# Reading a nanobody's interface with a PE family protein, edit by edit

Our target is a PE family protein from Micromonospora, or possibly one domain of it. The site we are looking at is mostly helical, with leucines and alanines lying among polar and charged side chains.

Here is the target: MTEQSVLANLGQFEWDSTESVSYEVAIEAVSQAVAAITPLIATARQQDNDAAVAELINLRKQCIAARNELRPTDHQAIADATQHYRNLAEQLGRRAA

And here is the starting nanobody: QVQLQESGGGLVQAGGSLRLSCAASGSTDNILSEGWYRQAPGKEREFVAAIEILAVTTYRDSVKGRFTISRDNAKNTVYLQMNSLKPEDTAVYYCAALDLAGGTFTDYWGQGTQVTVSS

The predicted pose of the binder on its target:
Amino acid sequence: MTEQSVLANLGQFEWDSTESVSYEVAIEAVSQAVAAITPLIATARQQDNDAAVAELINLRKQCIAARNELRPTDHQAIADATQHYRNLAEQLGRRAA
Amino acid sequence: QVQLQESGGGLVQAGGSLRLSCAASGSTDNILSEGWYRQAPGKEREFVAAIEILAVTTYRDSVKGRFTISRDNAKNTVYLQMNSLKPEDTAVYYCAALDLAGGTFTDYWGQGTQVTVSS
Repeated sequence: MTEQSVLANLGQFEWDSTESVSYEVAIEAVSQAVAAITPLIATARQQDNDAAVAELINLRKQCIAARNELRPTDHQAIADATQHYRNLAEQLGRRAA
Repeated sequence: QVQLQESGGGLVQAGGSLRLSCAASGSTDNILSEGWYRQAPGKEREFVAAIEILAVTTYRDSVKGRFTISRDNAKNTVYLQMNSLKPEDTAVYYCAALDLAGGTFTDYWGQGTQVTVSS
């Protein structure tokens, strides 16, 4: 009966599973960027660099807002956030060393 | 060393628009973010907008939706598009760059450009 039914169901299953995984990956990417910024705020404060403190606090605030606004059905925003925030976290880590 | 040169300031009527430019030169490889601060007479310098090297933008709440920061990597230039200008936006606008290298933050500043918004 039903190889066509099985293929249709697999398509739906893969779409739903891919959407859920993609969303969680993007949320984690933003969370890693937030985690990278927080110790840099402490470093900037220890260096008495008020401009750096202000910019890092604002950057972290925007990252948190972006994470809160992200929706599982917005596939373009998910892809953009994953790429964007992974790169940010990596660049911050390299420059902190 | 990083050198920053602002341009685009001037006099404009309320509701008008201006575009500020900030050209960066010198040792720009470790710039983490670039942005704009402003200072009105008798007030402290305040943050306006910033763009980090991966194009994440941040804005002061009072300018969000009216101002847009952007970067042209080929020209090493950051822009601030200021729309729906209000008299309270009157200030000297400073371009700034934040450098992070080897765990050390360094600030670079331009000389400032005057923006005056008349009623």

We number each chain sequentially, without an antibody scheme. At the outset, the binder's CDR1 backbone hydrogen-bonds to target R95, CDR2 lies around target L88, and CDR3 reaches from target A52 across to R95. All structures and binding effects here are computed predictions, with nothing measured at the bench. Each trial starts from the best design so far and is compared with it.

## Trial 1: F105→T

We begin in CDR3 with F105→T, a far poorer predicted binder. Binder F105 rests against target L40, T43, A44, A52 and L56, and its backbone hydrogen-bonds to Q47. With threonine, the nanobody cannot be placed reliably. Presumably this small polar residue cannot cover such a broad, mostly nonpolar patch.

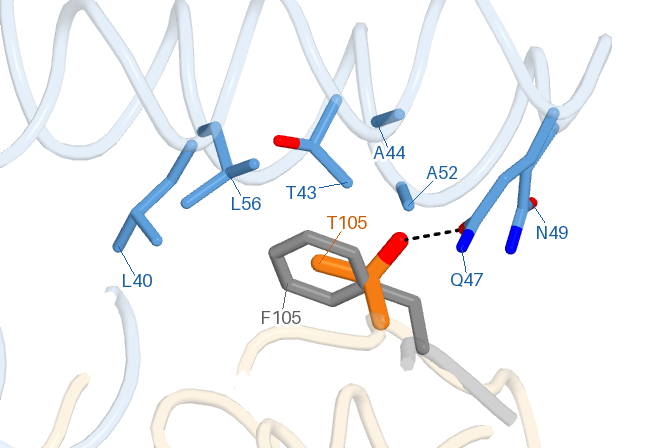
F105→T near target L40, A44 and L56, with the old side chain gray, the new one orange and target residues blue. Throughout, dashed lines are the polar contacts of just the one model drawn; a bond that most other predictions lack is treated as absent in the text.

## Trial 2: D107→N

D107→N, also in CDR3, scores far above the starting design, and we carry it forward. Both side chains hydrogen-bond to target N49, so that contact does not explain the gain. Losing a negative charge may help on a target face that carries the acidic E55.

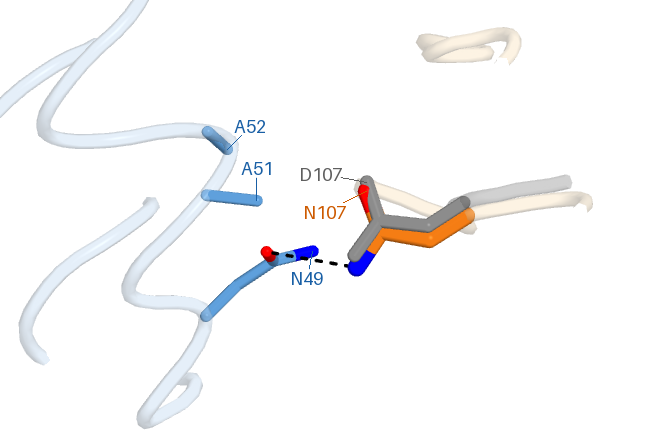
D107→N beside target N49, A51 and A52.

## Trial 3: L54→Q

Over in CDR2, L54→Q scores about level, so leucine stays. Glutamine preserves the packing against target H84 and L88, adds N87, and makes a backbone hydrogen bond to H84. Notice that extra contacts need not improve a prediction.

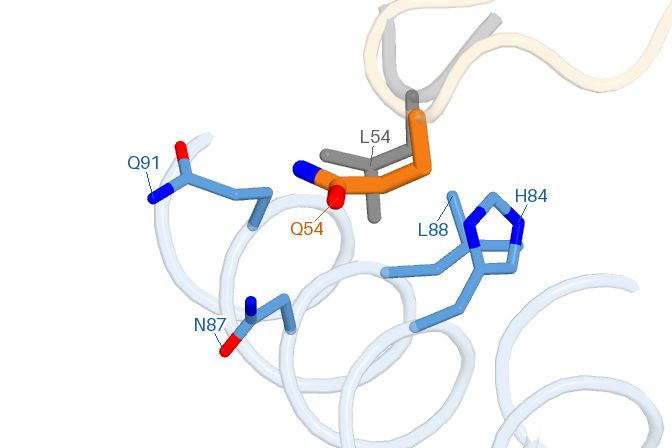
L54→Q with target H84, N87 and L88.

## Trial 4: G102→I

G102→I gives a much poorer predicted binder. This CDR3 glycine bonds backbone to backbone with target R95, and the variant has no dependable bound arrangement. The loop probably needs glycine's small size or its freedom to bend.

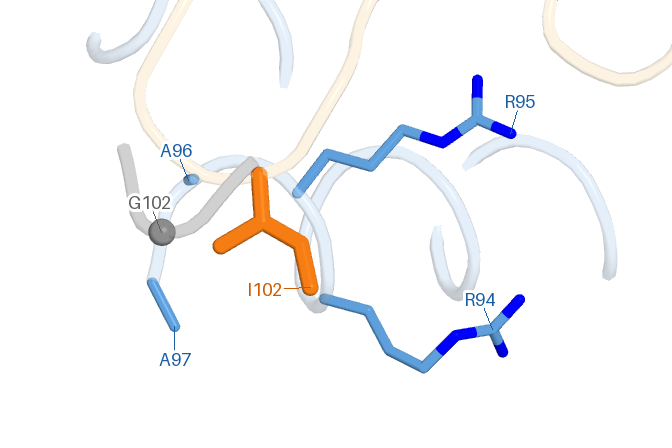
G102→I near target R95 and A96.

## Trial 5: V56→G + L98→I

Together, V56→G + L98→I score above the best design so far, and both are kept. In CDR3, I98 extends leucine's contact with target A52 to A51 and E55. In CDR2, G56 largely lets go of target Q62, while binder T57 gains a backbone hydrogen bond to it. Either edit could be responsible.

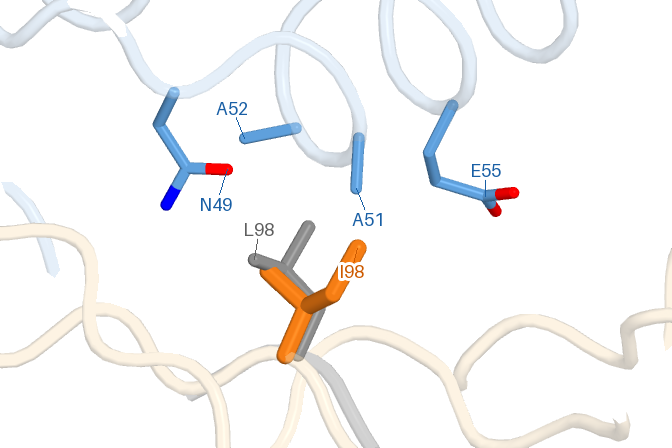
L98→I beside target A51, A52 and E55.

## Trial 6: A101→P + F105→M

With A101→P + F105→M in CDR3, we get a far poorer predicted binder. Binder A101 only grazes target R95, whereas F105 is extensively packed, and the variant yields no trustworthy complex. Proline may distort the loop, or methionine may be a poor substitute for a flat ring; we cannot separate the two.

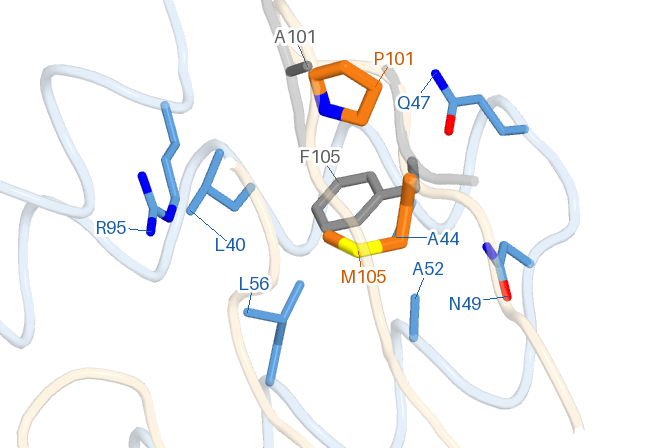
A101→P + F105→M with target A44, A52, L56 and R95.

## Trial 7: T104→I

T104→I leaves predicted binding essentially unchanged and is not kept. Either side chain at this CDR3 position just brushes target Q47. Elsewhere, binder E52 comes close to the like-charged target E55, with no evident net cost.

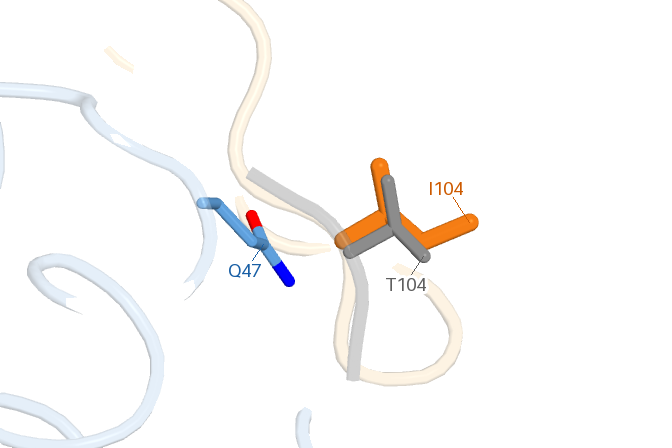
T104→I beside target Q47.

## Trial 8: D29→S + F105→L

The pair D29→S + F105→L scores far below the best design so far. In CDR1, serine retains the backbone hydrogen bond to target R95. Binder L105 still meets target T43, A44 and L56, but loses N49, A52 and the bond to Q47. Binder G103 also loses its bonds to Q47 and A96. That points toward the missing ring, although this trial does not isolate it.

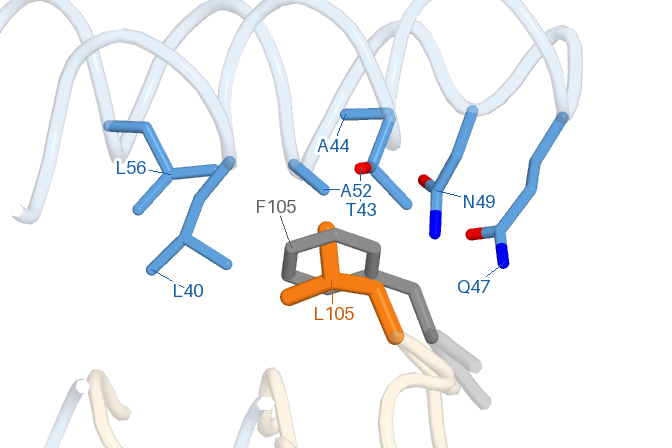
F105→L among target T43, A44, Q47, A52 and L56.

## Trial 9: L54→S + I98→Y

L54→S + I98→Y is a much poorer predicted binder. Serine gains a backbone hydrogen bond to target H84 but gives up N87 and L88. Tyrosine, despite its size, holds target A51 while losing A52 and E55. Packing thins in both places, and either loss could matter.

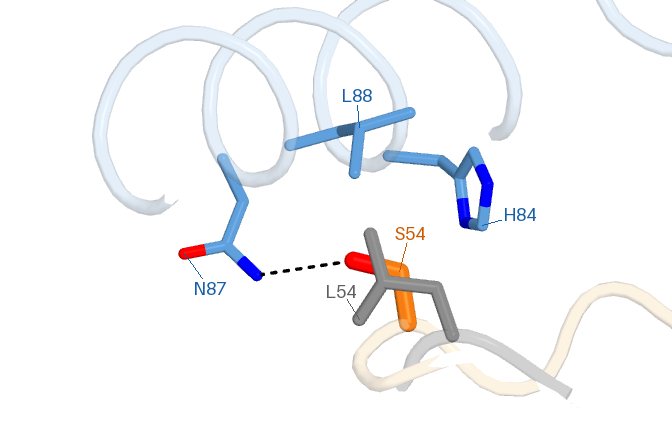
L54→S near target H84, N87 and L88.

## Trial 10: I98→R

Now take I98→R alone, which scores far below the best design so far. Isoleucine fits against target A51, A52 and E55; with arginine, no convincing placement emerges. You might expect a salt bridge to E55, but the alanine surface seems to suit a compact nonpolar side chain.

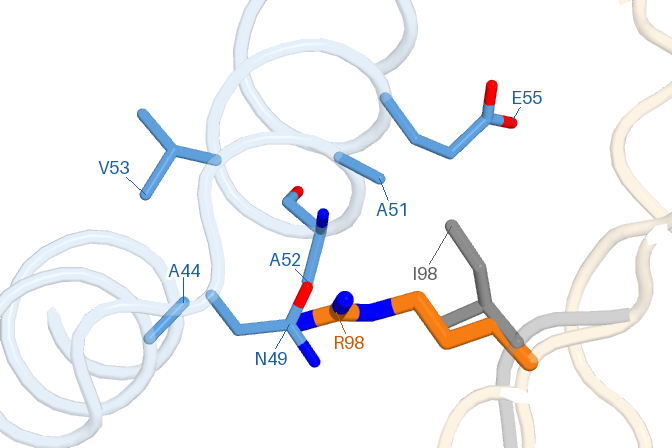
I98→R laid onto the earlier design's pose, near target A51, A52 and E55.

## Trial 11: F105→H

F105→H makes a far poorer predicted binder. Phenylalanine's packing around target A44, A52 and L56 gives way to a complex too uncertain to interpret. Histidine is aromatic but smaller and more polar, which suggests that a ring alone is insufficient.

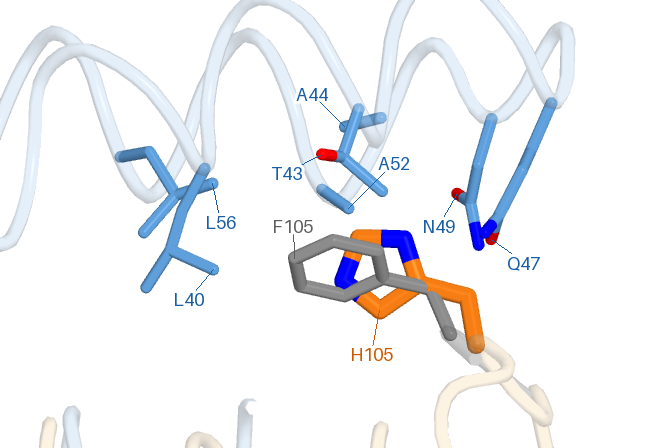
F105→H laid onto the earlier design's pose, among target A44, A52 and L56.

## Trial 12: L100→R

Still in CDR3, L100→R scores far below the best design so far. Leucine lies against target L40 and R95. Arginine keeps L40 and bonds to the target's L92 backbone, but loses the R95 packing. Backbone bonds from binder T57, G102 and G103 disappear too. A positive charge beside target R95 plausibly unsettles the loop.

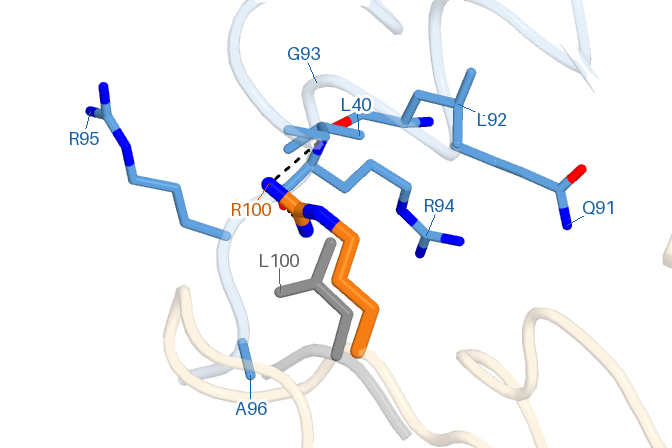
L100→R with target L40, L92 and R95.

## Trial 13: E52→N

Back in CDR2, E52→N is a better predicted binder, and we carry it forward. Asparagine stays against target L59 and adds a hydrogen bond to Q62. Binder S33 now bonds to target E55, and binder L54 reaches L59 and Q62, although binder I53 loses Q91 and T57 its bond to Q62. The gain may reflect the new bonding, the removal of a negative charge near E55, or both.

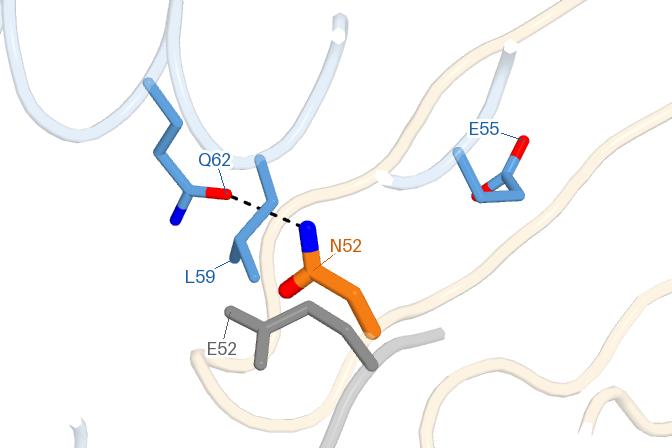
E52→N beside target E55, L59 and Q62.

## Trial 14: L32→D

In CDR1, L32→D produces a much poorer predicted binder. Both residues make only glancing contact with target L56, L92 and R95. But look at the neighbors: binder D29 and I31 lose their backbone bonds to R95, and F105 loses target L40. A charge near those leucines may displace the loop.

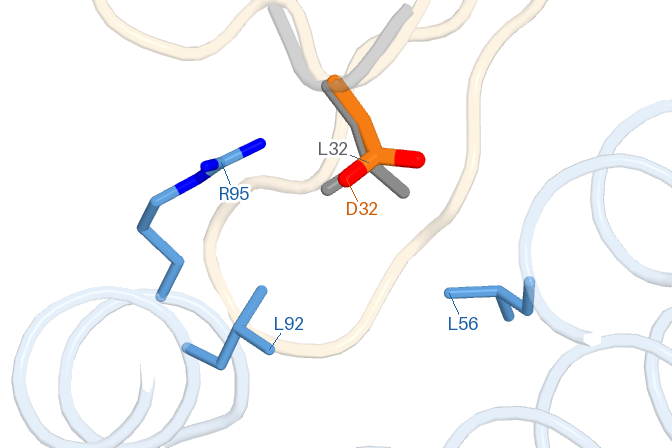
L32→D near target L56, L92 and R95.

## Trial 15: T104→I

T104→I returns, now alongside binder N52, and scores about the same as the best design so far. Contact with target Q47 is marginal before and after, so threonine stays.

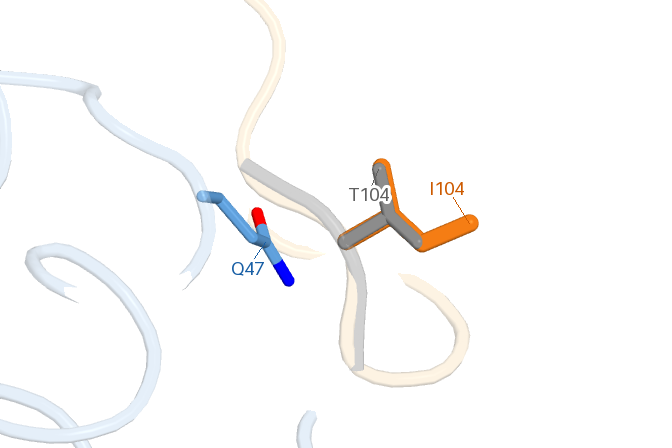
T104→I next to target Q47.

## Trial 16: N30→Y + A101→R

N30→Y + A101→R makes no appreciable difference to predicted binding, and neither edit is kept. Binder Y30 preserves the backbone bond to target R95 and adds packing there, while R101, like alanine, hardly reaches it. Backbone bonding and a peripheral location may explain the tolerance.

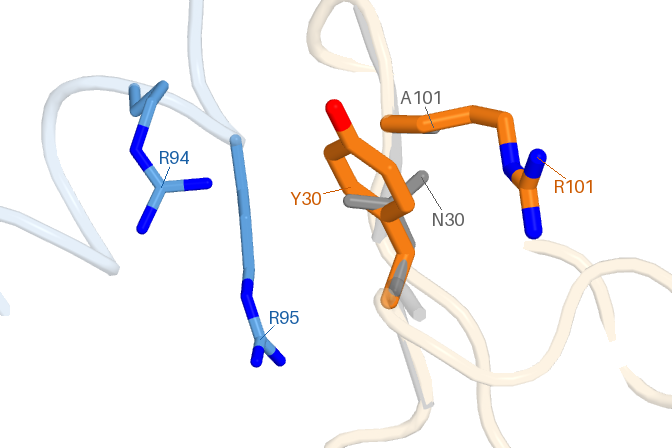
N30→Y + A101→R near target R94 and R95.

## Trial 17: N52→H

N52→H scores below the best design so far. Histidine bonds to and lies against target E55, abandoning L59 and Q62, and binder L54 loses those same partners. The bulkier ring apparently fits this spot less well than asparagine.

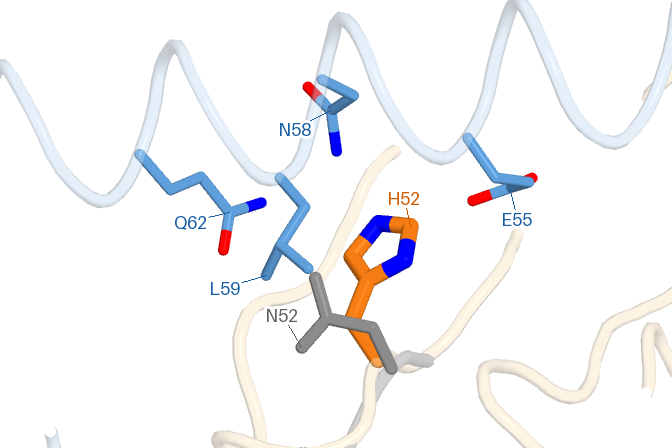
N52→H with target E55, N58, L59 and Q62.

## Trial 18: N52→T + L100→I

N52→T + L100→I is a poorer predicted binder. Threonine still meets target L59 and bonds to Q62, and isoleucine still meets L40 and R95. The losses are indirect: binder I31's backbone bond to R95 and binder L54's packing against Q62. Branching near the backbone may shift the loops, but we cannot blame either edit alone.

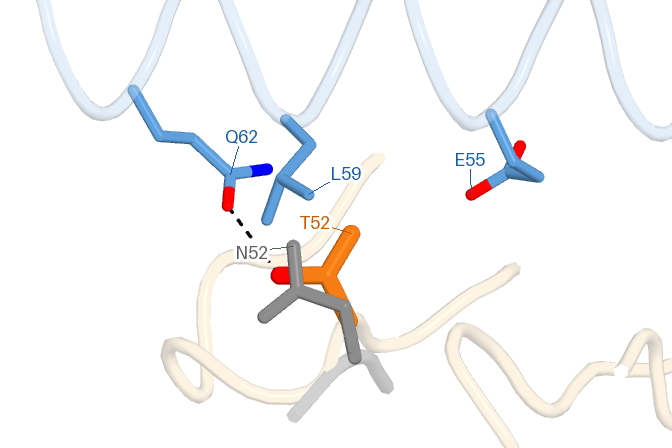
N52→T beside target E55, L59 and Q62.

## What this target wants from a binder

The best design overall carries E52→N + V56→G + L98→I + D107→N. It is a far better predicted binder than the start, and its interface is modelled with confidence.

Here is its sequence: QVQLQESGGGLVQAGGSLRLSCAASGSTDNILSEGWYRQAPGKEREFVAAINILAGTTYRDSVKGRFTISRDNAKNTVYLQMNSLKPEDTAVYYCAAIDLAGGTFTNYWGQGTQVTVSS

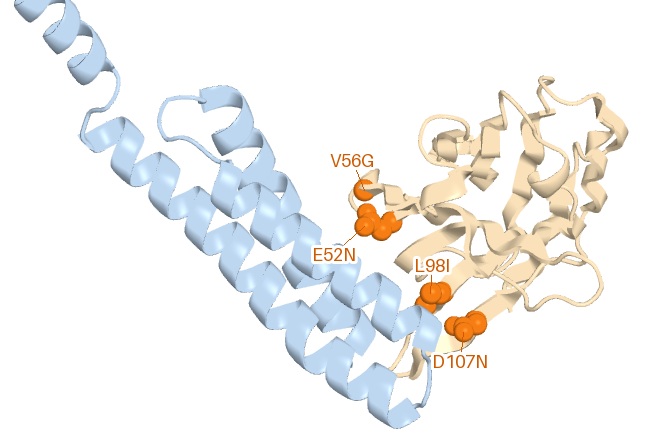
The whole final complex, with the target pale blue, the binder pale orange and side chains that differ from the start as orange spheres.

So what do the predictions favor? In CDR3, they favor phenylalanine at 105, covering the patch around target A44 and L56; every variant replacing it fares far worse. They also favor aliphatic side chains, with isoleucine at 98 and leucine at 100, and glycine at 102. Target R95 is held through the backbone of binder residues 29 to 31, G102 and G103, so loop shape appears to matter alongside side-chain chemistry.

Around that core, the predictions prefer neutral asparagine to an acid at binder positions 52 and 107, facing target Q62 and N49. Binder S33 bonds to target E55, while I53 and L54 cover target L88. Binder positions 30, 54, 101 and 104 tolerate some substitutions without benefit. What the predictions tell us to avoid is arginine at 98 or 100, aspartate at 32, bulk at 102, and giving up the phenyl ring at 105.